Designing a minibinder against a bacterial Trm112 family protein

A proline embedded in a run of oily loop residues marks this site on a bacterial Trm112 family protein. The binder is a helical protein of 78 residues. Every structure and binding effect here is computed, and however reasonable it looks, none is measured.

Target: MGNVNLDKDLLAILCCPETKQAVHLADEPLIERLNDQVARGELRNKAGQPVKEKLDGGLIRADRKILYPVRDDIPVMLIDEGIPLEPYL

Starting design: MSSRERRYEREFKELIRRIIEEDMSDDEIYRELEGMPTDVLRAFARLFLRDMRSISKKYRDKLWRFYIDLIRILRRRR

Predicted complex (target, then binder):
């Protein structure tokens, strides 16, 4: 389900590809809320594109403004696929 | 580690060696990745994530670009 299996040591060295800020594993309630928006076709990434695939998890940037999807335990660390969080927090 | 990931480990480490030691250009790296089967690319992504903390800071930008291009190719194939 929403369980993401990423090593804690790996998380400590991953960073935002845009700002170099640290990232943290997003909690399950946030992922569930975002996935509700995916199901309704209402979740948008930074490029303005609809997010059509359910999230397995996410990496939230330290400033809590952007989430990067995690899919099949692979962080999608692409600037334009980041999900601005403000509309959903 | 899965047996699928173990199957591609030698090829992955050889590619990393070539990127670093033979100073492969970004274009050469991209062309090699673009020609690989999706299953190989997925395995390489997981192997990279397993090994990245062992990567020297000196090569971090080039190998991060390798990971980003790898993920971009995988995303285009969906």
């Amino acid at each position: 389900m929403g369980n993401v299996n990423l090593d804690k040591d790996l998380l400590a060295i991953l960073c935002c590809p845009e700002t170099k800020q640290a990232v943290h594993l997003a909690d399950e309630p946030l992922i569930e809320r975002l996935n509700d928006q995916v199901a309704r076709g209402e979740l948008r990434n930074k490029a303005g594109q609809p997010v059509k695939e359910k999230l397995d998890g996410g990496l939230i940037r330290a400033d809590r403004k952007i989430l990067y999807p995690v899919r099949d335990d692979i962080p999608v660390m692409l600037i334009d696929e980041g999900i601005p969080l403000e509309p959903y927090l | 580690m899965s047996s699928r990931e173990r199957r591609y480990e030698r090829e992955f480490k050889e590619l990393i060696r070539r990127i670093i030691e033979e100073d492969m250009s970004d274009d050469e790296i991209y062309r090699e990745l673009e020609g690989m089967p999706t299953d190989v690319l997925r395995a390489f992504a997981r192997l990279f994530l397993r090994d990245m903390r062992s990567i020297s800071k000196k090569y971090r930008d080039k190998l991060w670009r390798f990971y980003i291009d790898l993920i971009r190719i995988l995303r285009r194939r969906r």

That proline is target P75. The binder meets its loop, the nearby L10, I13 and L14, and several acidic residues, chiefly through helices 3 and 4. Mutations always refer to the binder, and each mutant is compared with the working design, the best so far.

Problem. What happens with R46H and L49N in helix 3, plus I71V in helix 4?

Solution. The mutant comes out far behind in the prediction. Originally, R46 hydrogen-bonds to the backbone of target D72, L49 packs against target L10 and P75, and I71 against target V76 and L78. No reliable pose emerges, and no single mutation can be blamed.

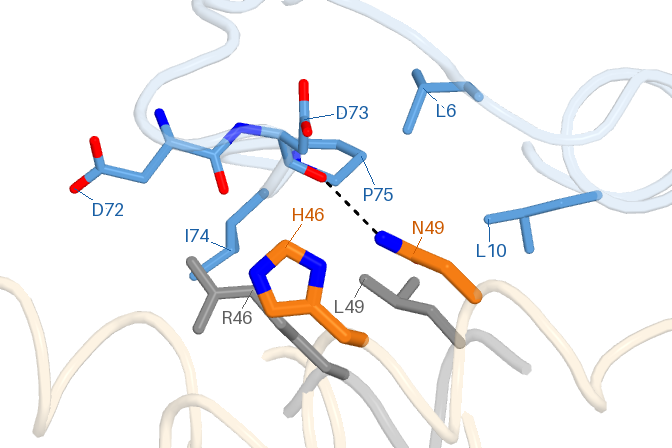
L49N and R46H near target L10, D72 and P75, with old side chains gray, new ones orange and target residues blue. Here and below, any dashes link polar atoms that lie close in one sampled model; some don't hold up in repeat predictions, and the text doesn't count them.

Problem. How does R46E fare alongside R78L at the binder's tail?

Solution. The calculation strongly disfavors the pair. Leucine cannot keep R78's salt bridge to target E53, and glutamate brings negative charge toward target D72. Either could matter, but the mutant's placement is uncertain.

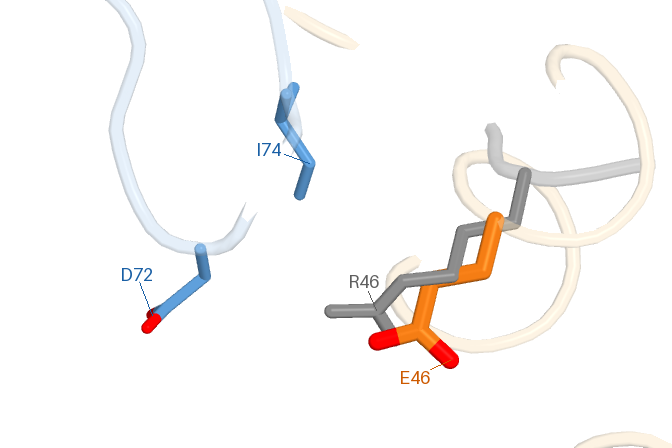
R46E beside target D72 and I74.

Problem. What about Y67Q and R72L in helix 4, with R78Y?

Solution. These are expected to hurt badly. They replace Y67, which hydrogen-bonds to the backbone of target P75, R72, which grazes target L78, and the salt-bridging R78. The new contacts cannot be modelled with confidence.

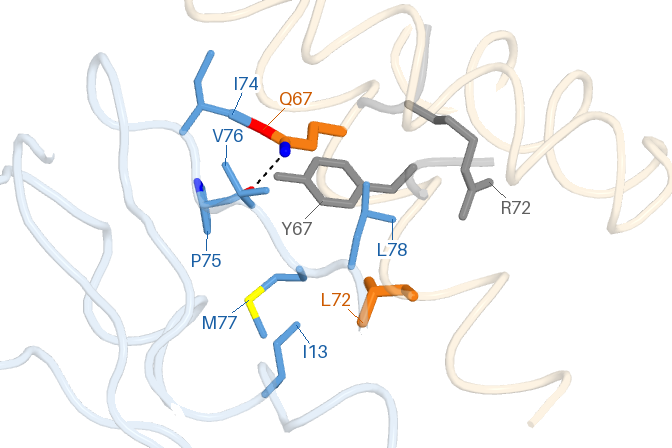
Y67Q and R72L near target P75, M77 and L78.

Problem. What follows from R42A and R46H, both in helix 3?

Solution. The mutant falls behind in the prediction, without a dependable pose. Both arginines lie by target I74, R42 only just reaching it. Removing two positive charges near an acidic loop may be the cost.

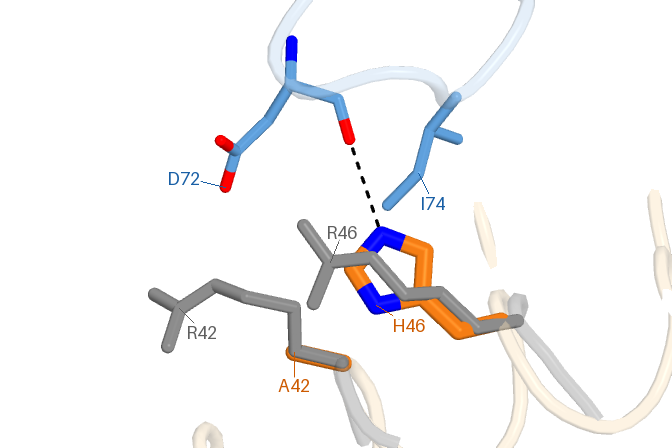
R46H and R42A beside target D72 and I74.

Problem. How do L49M and Y67L compare with the working design?

Solution. They are disfavored by the calculation. Both original residues contact target P75, and leucine cannot supply tyrosine's side-chain hydrogen bond. With the pose unresolved, that explanation is tentative.

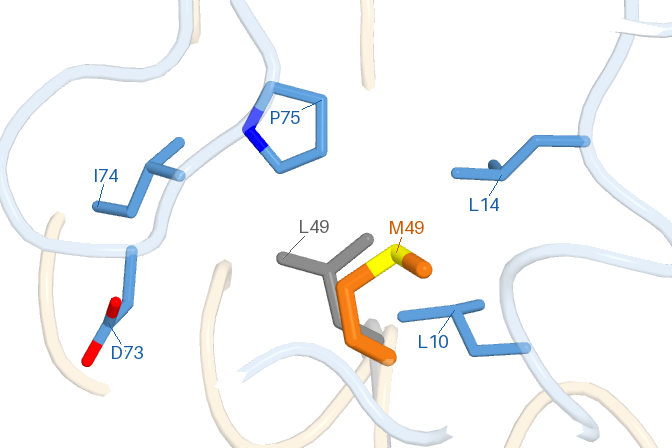
L49M, laid onto the earlier design's pose, near target L10 and P75.

Problem. What does Y67H do alone?

Solution. It is expected to hurt greatly, and no trustworthy pose remains. Histidine is shorter than tyrosine and, in this setting, may fail to reach the backbone of target P75.

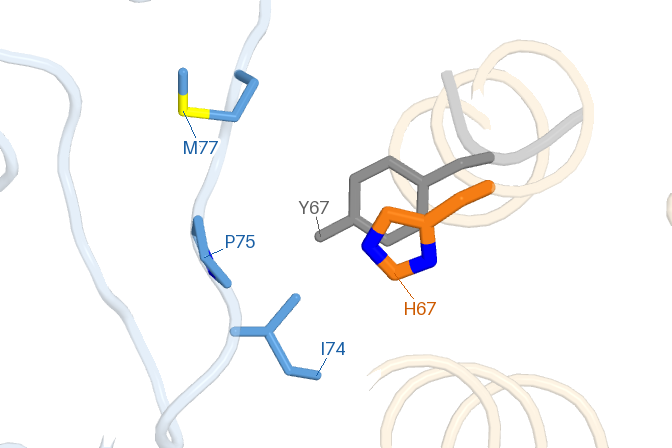
Y67H near target I74, P75 and M77.

Problem. And I71V alone?

Solution. This mutant comes out ahead in the prediction and becomes the working design. Valine packs against target V76 and L78 just as isoleucine does. The contacts do not explain the gain, though the smaller side chain may fit more comfortably.

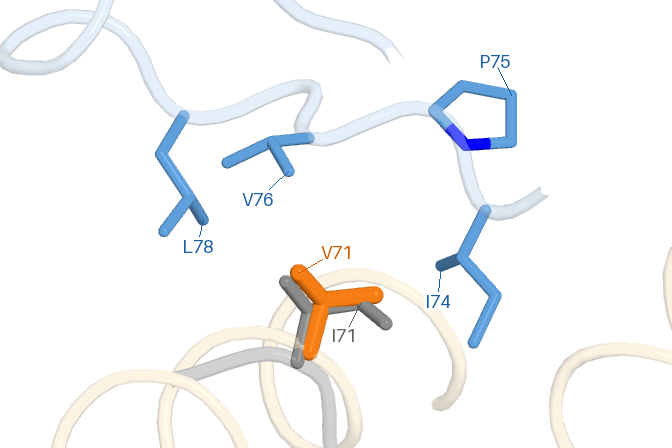
I71V against target V76 and L78.

Problem. What is the effect of A45F in helix 3, R75E in helix 4 and R78G?

Solution. The prediction puts this mutant far behind, with no credible pose. Phenylalanine may crowd target I74, where A45 rests. R75 bridges to target E53 and E81, which glutamate would tend to repel, and glycine gives up R78's bridge to the same E53.

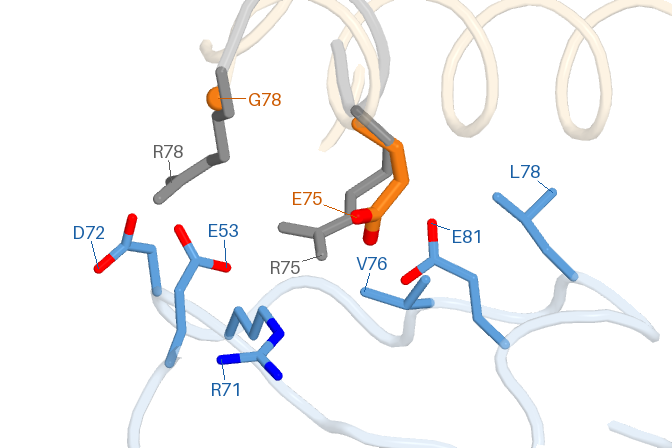
R75E and R78G, laid onto the earlier design's pose, near target E53 and E81.

Problem. How does R53E in helix 3 fare with I68V and R72K in helix 4?

Solution. The set is strongly disfavored by the calculation and cannot be placed reliably. I68 and R72, which touch target M77 and L78 respectively, change conservatively. The charge reversal is the likelier suspect, since R53 pairs with target D7 and lies against target D9.

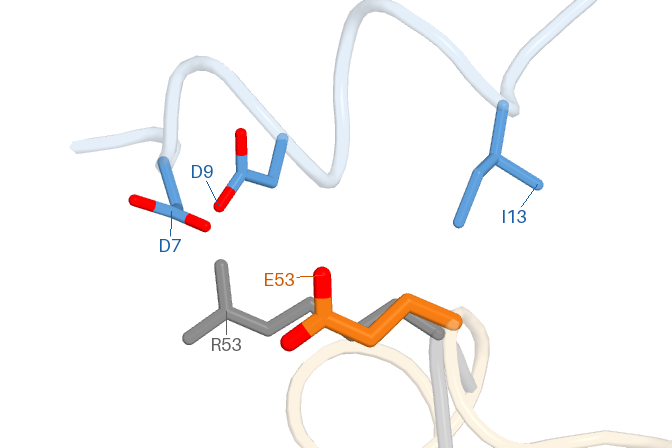
R53E near target D7 and D9.

Problem. What results from R46H and M52A in helix 3, with R78H?

Solution. The combination is expected to help, and all three carry forward. H46 preserves arginine's contacts with target D72 and I74. H78 replaces the salt bridge to target E53 with a hydrogen bond and packing. A52 only brushes target L10 and I13, giving up methionine's fuller packing there and on target L14. The gain has no obvious source, but R46H is evidently acceptable in some company.

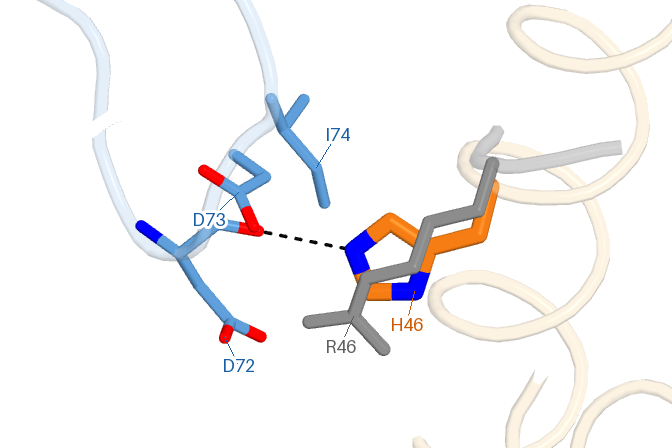
R46H beside target D72, D73 and I74.

Problem. What about S54N in helix 3 and W64M in helix 4?

Solution. The calculation favors them, so both join the working design. Position 54 makes no lasting target contact either way. M64 keeps tryptophan's contact with target L14 but loses target M77. Binder R60 now packs on target I13, while binder R53 gains target L10 and loses a salt bridge to target D9. A slimmer, flexible side chain at 64 may let the helices settle differently.

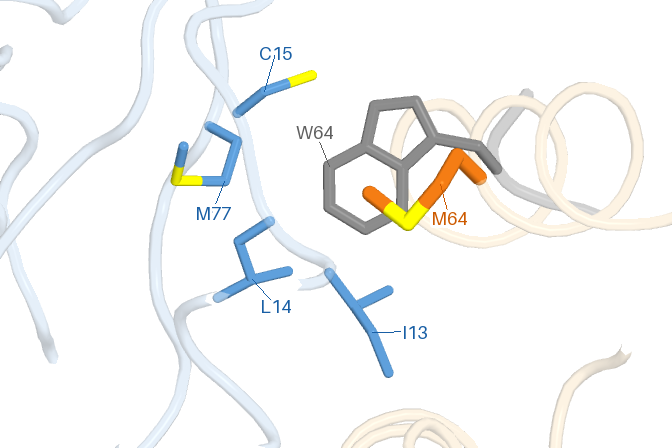
W64M near target L14 and M77.

Problem. What happens when L49N, Y67H and I68V accompany the loop mutation K57L?

Solution. The mutant comes out ahead in the prediction, and all four are kept. N49 trades packing on target P75 for hydrogen bonds to the backbone of target N5 and D7, while packing on target L6 and L10. L57 reaches target A12 and I13, where lysine has no steady contact. H67 retains the backbone bond to target P75 and packs against it and target L14 and M77. V68, like isoleucine, stays peripheral.

Elsewhere, binder F48 gains target L10 and I13, and binder R42 loses a salt bridge to target D72. Since Y67H alone is predicted to hurt the starting design, its value apparently depends on its surroundings.

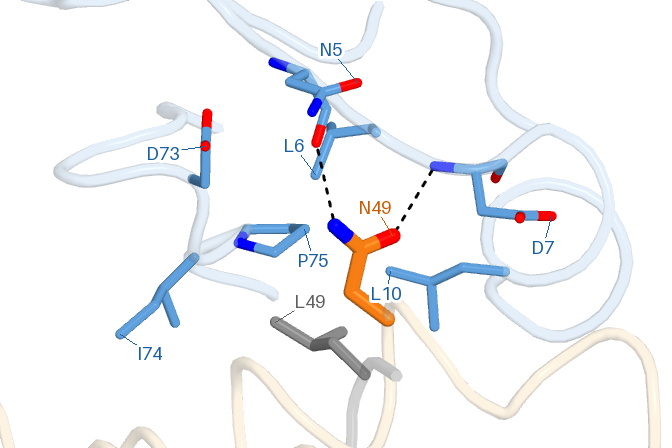
L49N near target N5, L6, D7 and L10.

Problem. How do Y8E in helix 1 and the loop mutation I55Y fare?

Solution. They are expected to help and enter the working design. Neither residue at 8 holds a target contact. Y55 packs on target I13, which isoleucine does not steadily reach, so the longer aromatic side chain plausibly contributes, though it is not tested alone.

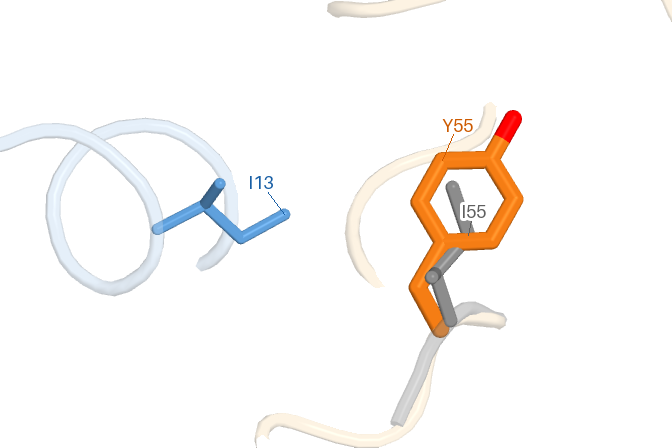
I55Y beside target I13.

Problem. What do R60V and V71W do in helix 4?

Solution. They put the mutant far behind in the prediction, with its pose in doubt. Valine may be too short to match R60's packing on target I13, and tryptophan may overfill the space by target V76 and L78.

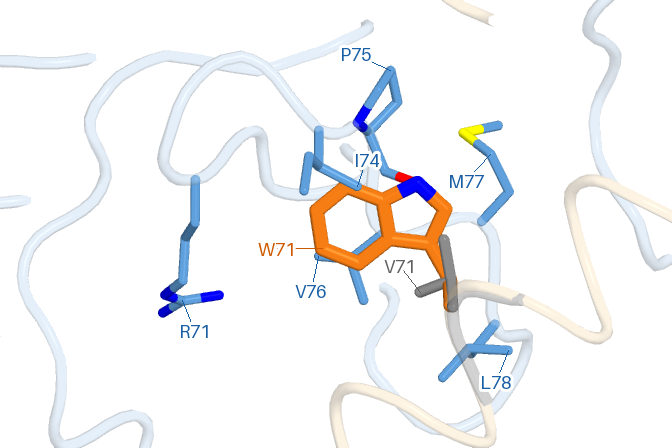
V71W, laid onto the earlier design's pose, near target V76 and L78.

Problem. What comes of S3A in helix 1, with R53K and H78R?

Solution. The prediction is essentially level, and the working design stays. Position 3 remains off the interface, K53 packs on target D9 as arginine does, and R78 swaps histidine's hydrogen bond and packing for a salt bridge to target E53. These look like roughly even exchanges.

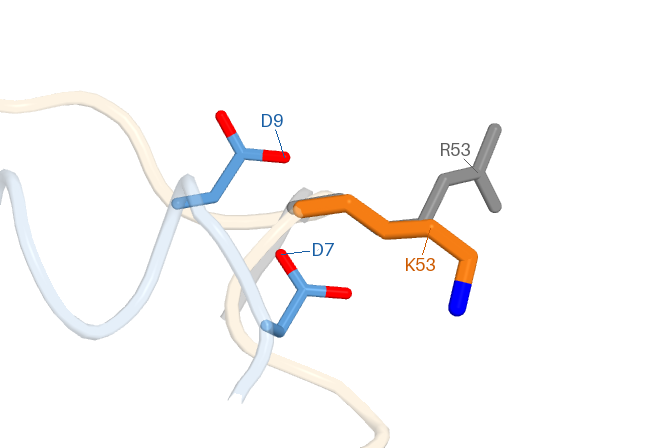
R53K near target D7 and D9.

Problem. What is the effect of F48I in helix 3, with M64L and H78K?

Solution. The calculation disfavors this mutant heavily. I48 scarcely reaches target L10, whereas phenylalanine covers target L10 and I13. L64 keeps target L14 but loses target C15 and M77, which methionine reaches in the working design. K78 forms a salt bridge to target E53, so lost hydrophobic packing seems the likelier cause.

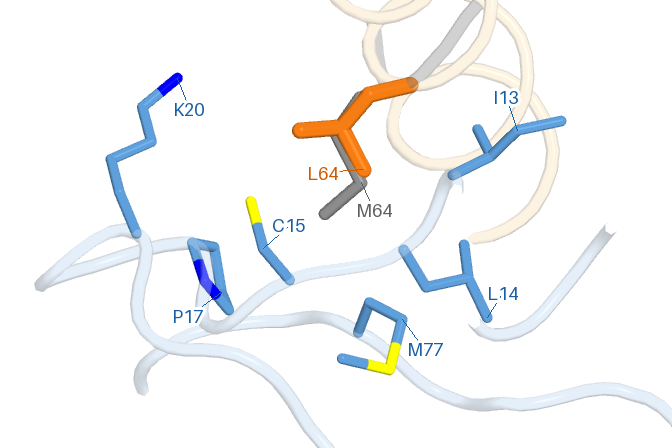
M64L near target L14, C15 and M77.

The best design overall is the mutant that adds Y8E and I55Y. It carries Y8E, R46H, L49N, M52A, S54N, I55Y, K57L, W64M, Y67H, I68V, I71V and R78H, and comes out far ahead of the start in the prediction, with a confidently modelled interface.

Final design: MSSRERREEREFKELIRRIIEEDMSDDEIYRELEGMPTDVLRAFAHLFNRDARNYSLKYRDKLMRFHVDLVRILRRRH

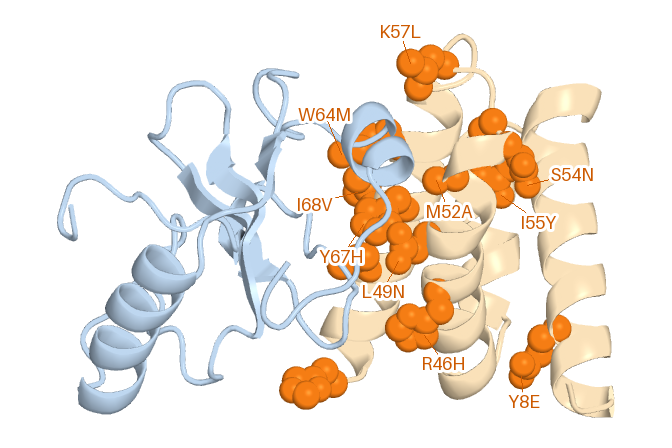
The final complex, with the target pale blue, the binder pale orange and side chains that differ from the start as orange spheres.

The predictions favor broad hydrophobic cover of target L10, I13 and L14, supplied by binder F48, Y55, L57, L63, M64 and the long stem of R60. Along the target's I74 to L78 loop, they favor compact residues at binder 45 and 71. Binder N49 and H67 offer hydrogen bonds to exposed target backbone, although both appear to depend on the surrounding sequence.

Near the target's acids, the favored designs keep a positive residue at binder 53, arginine at 75, and histidine or arginine at 78. The predictions argue against glutamate at binder 46, 53 or 75, bulky rings at 45 or 71, and shorter replacements for F48, R60 or M64. Each of these cautions is inferred from mutants carrying several mutations at once.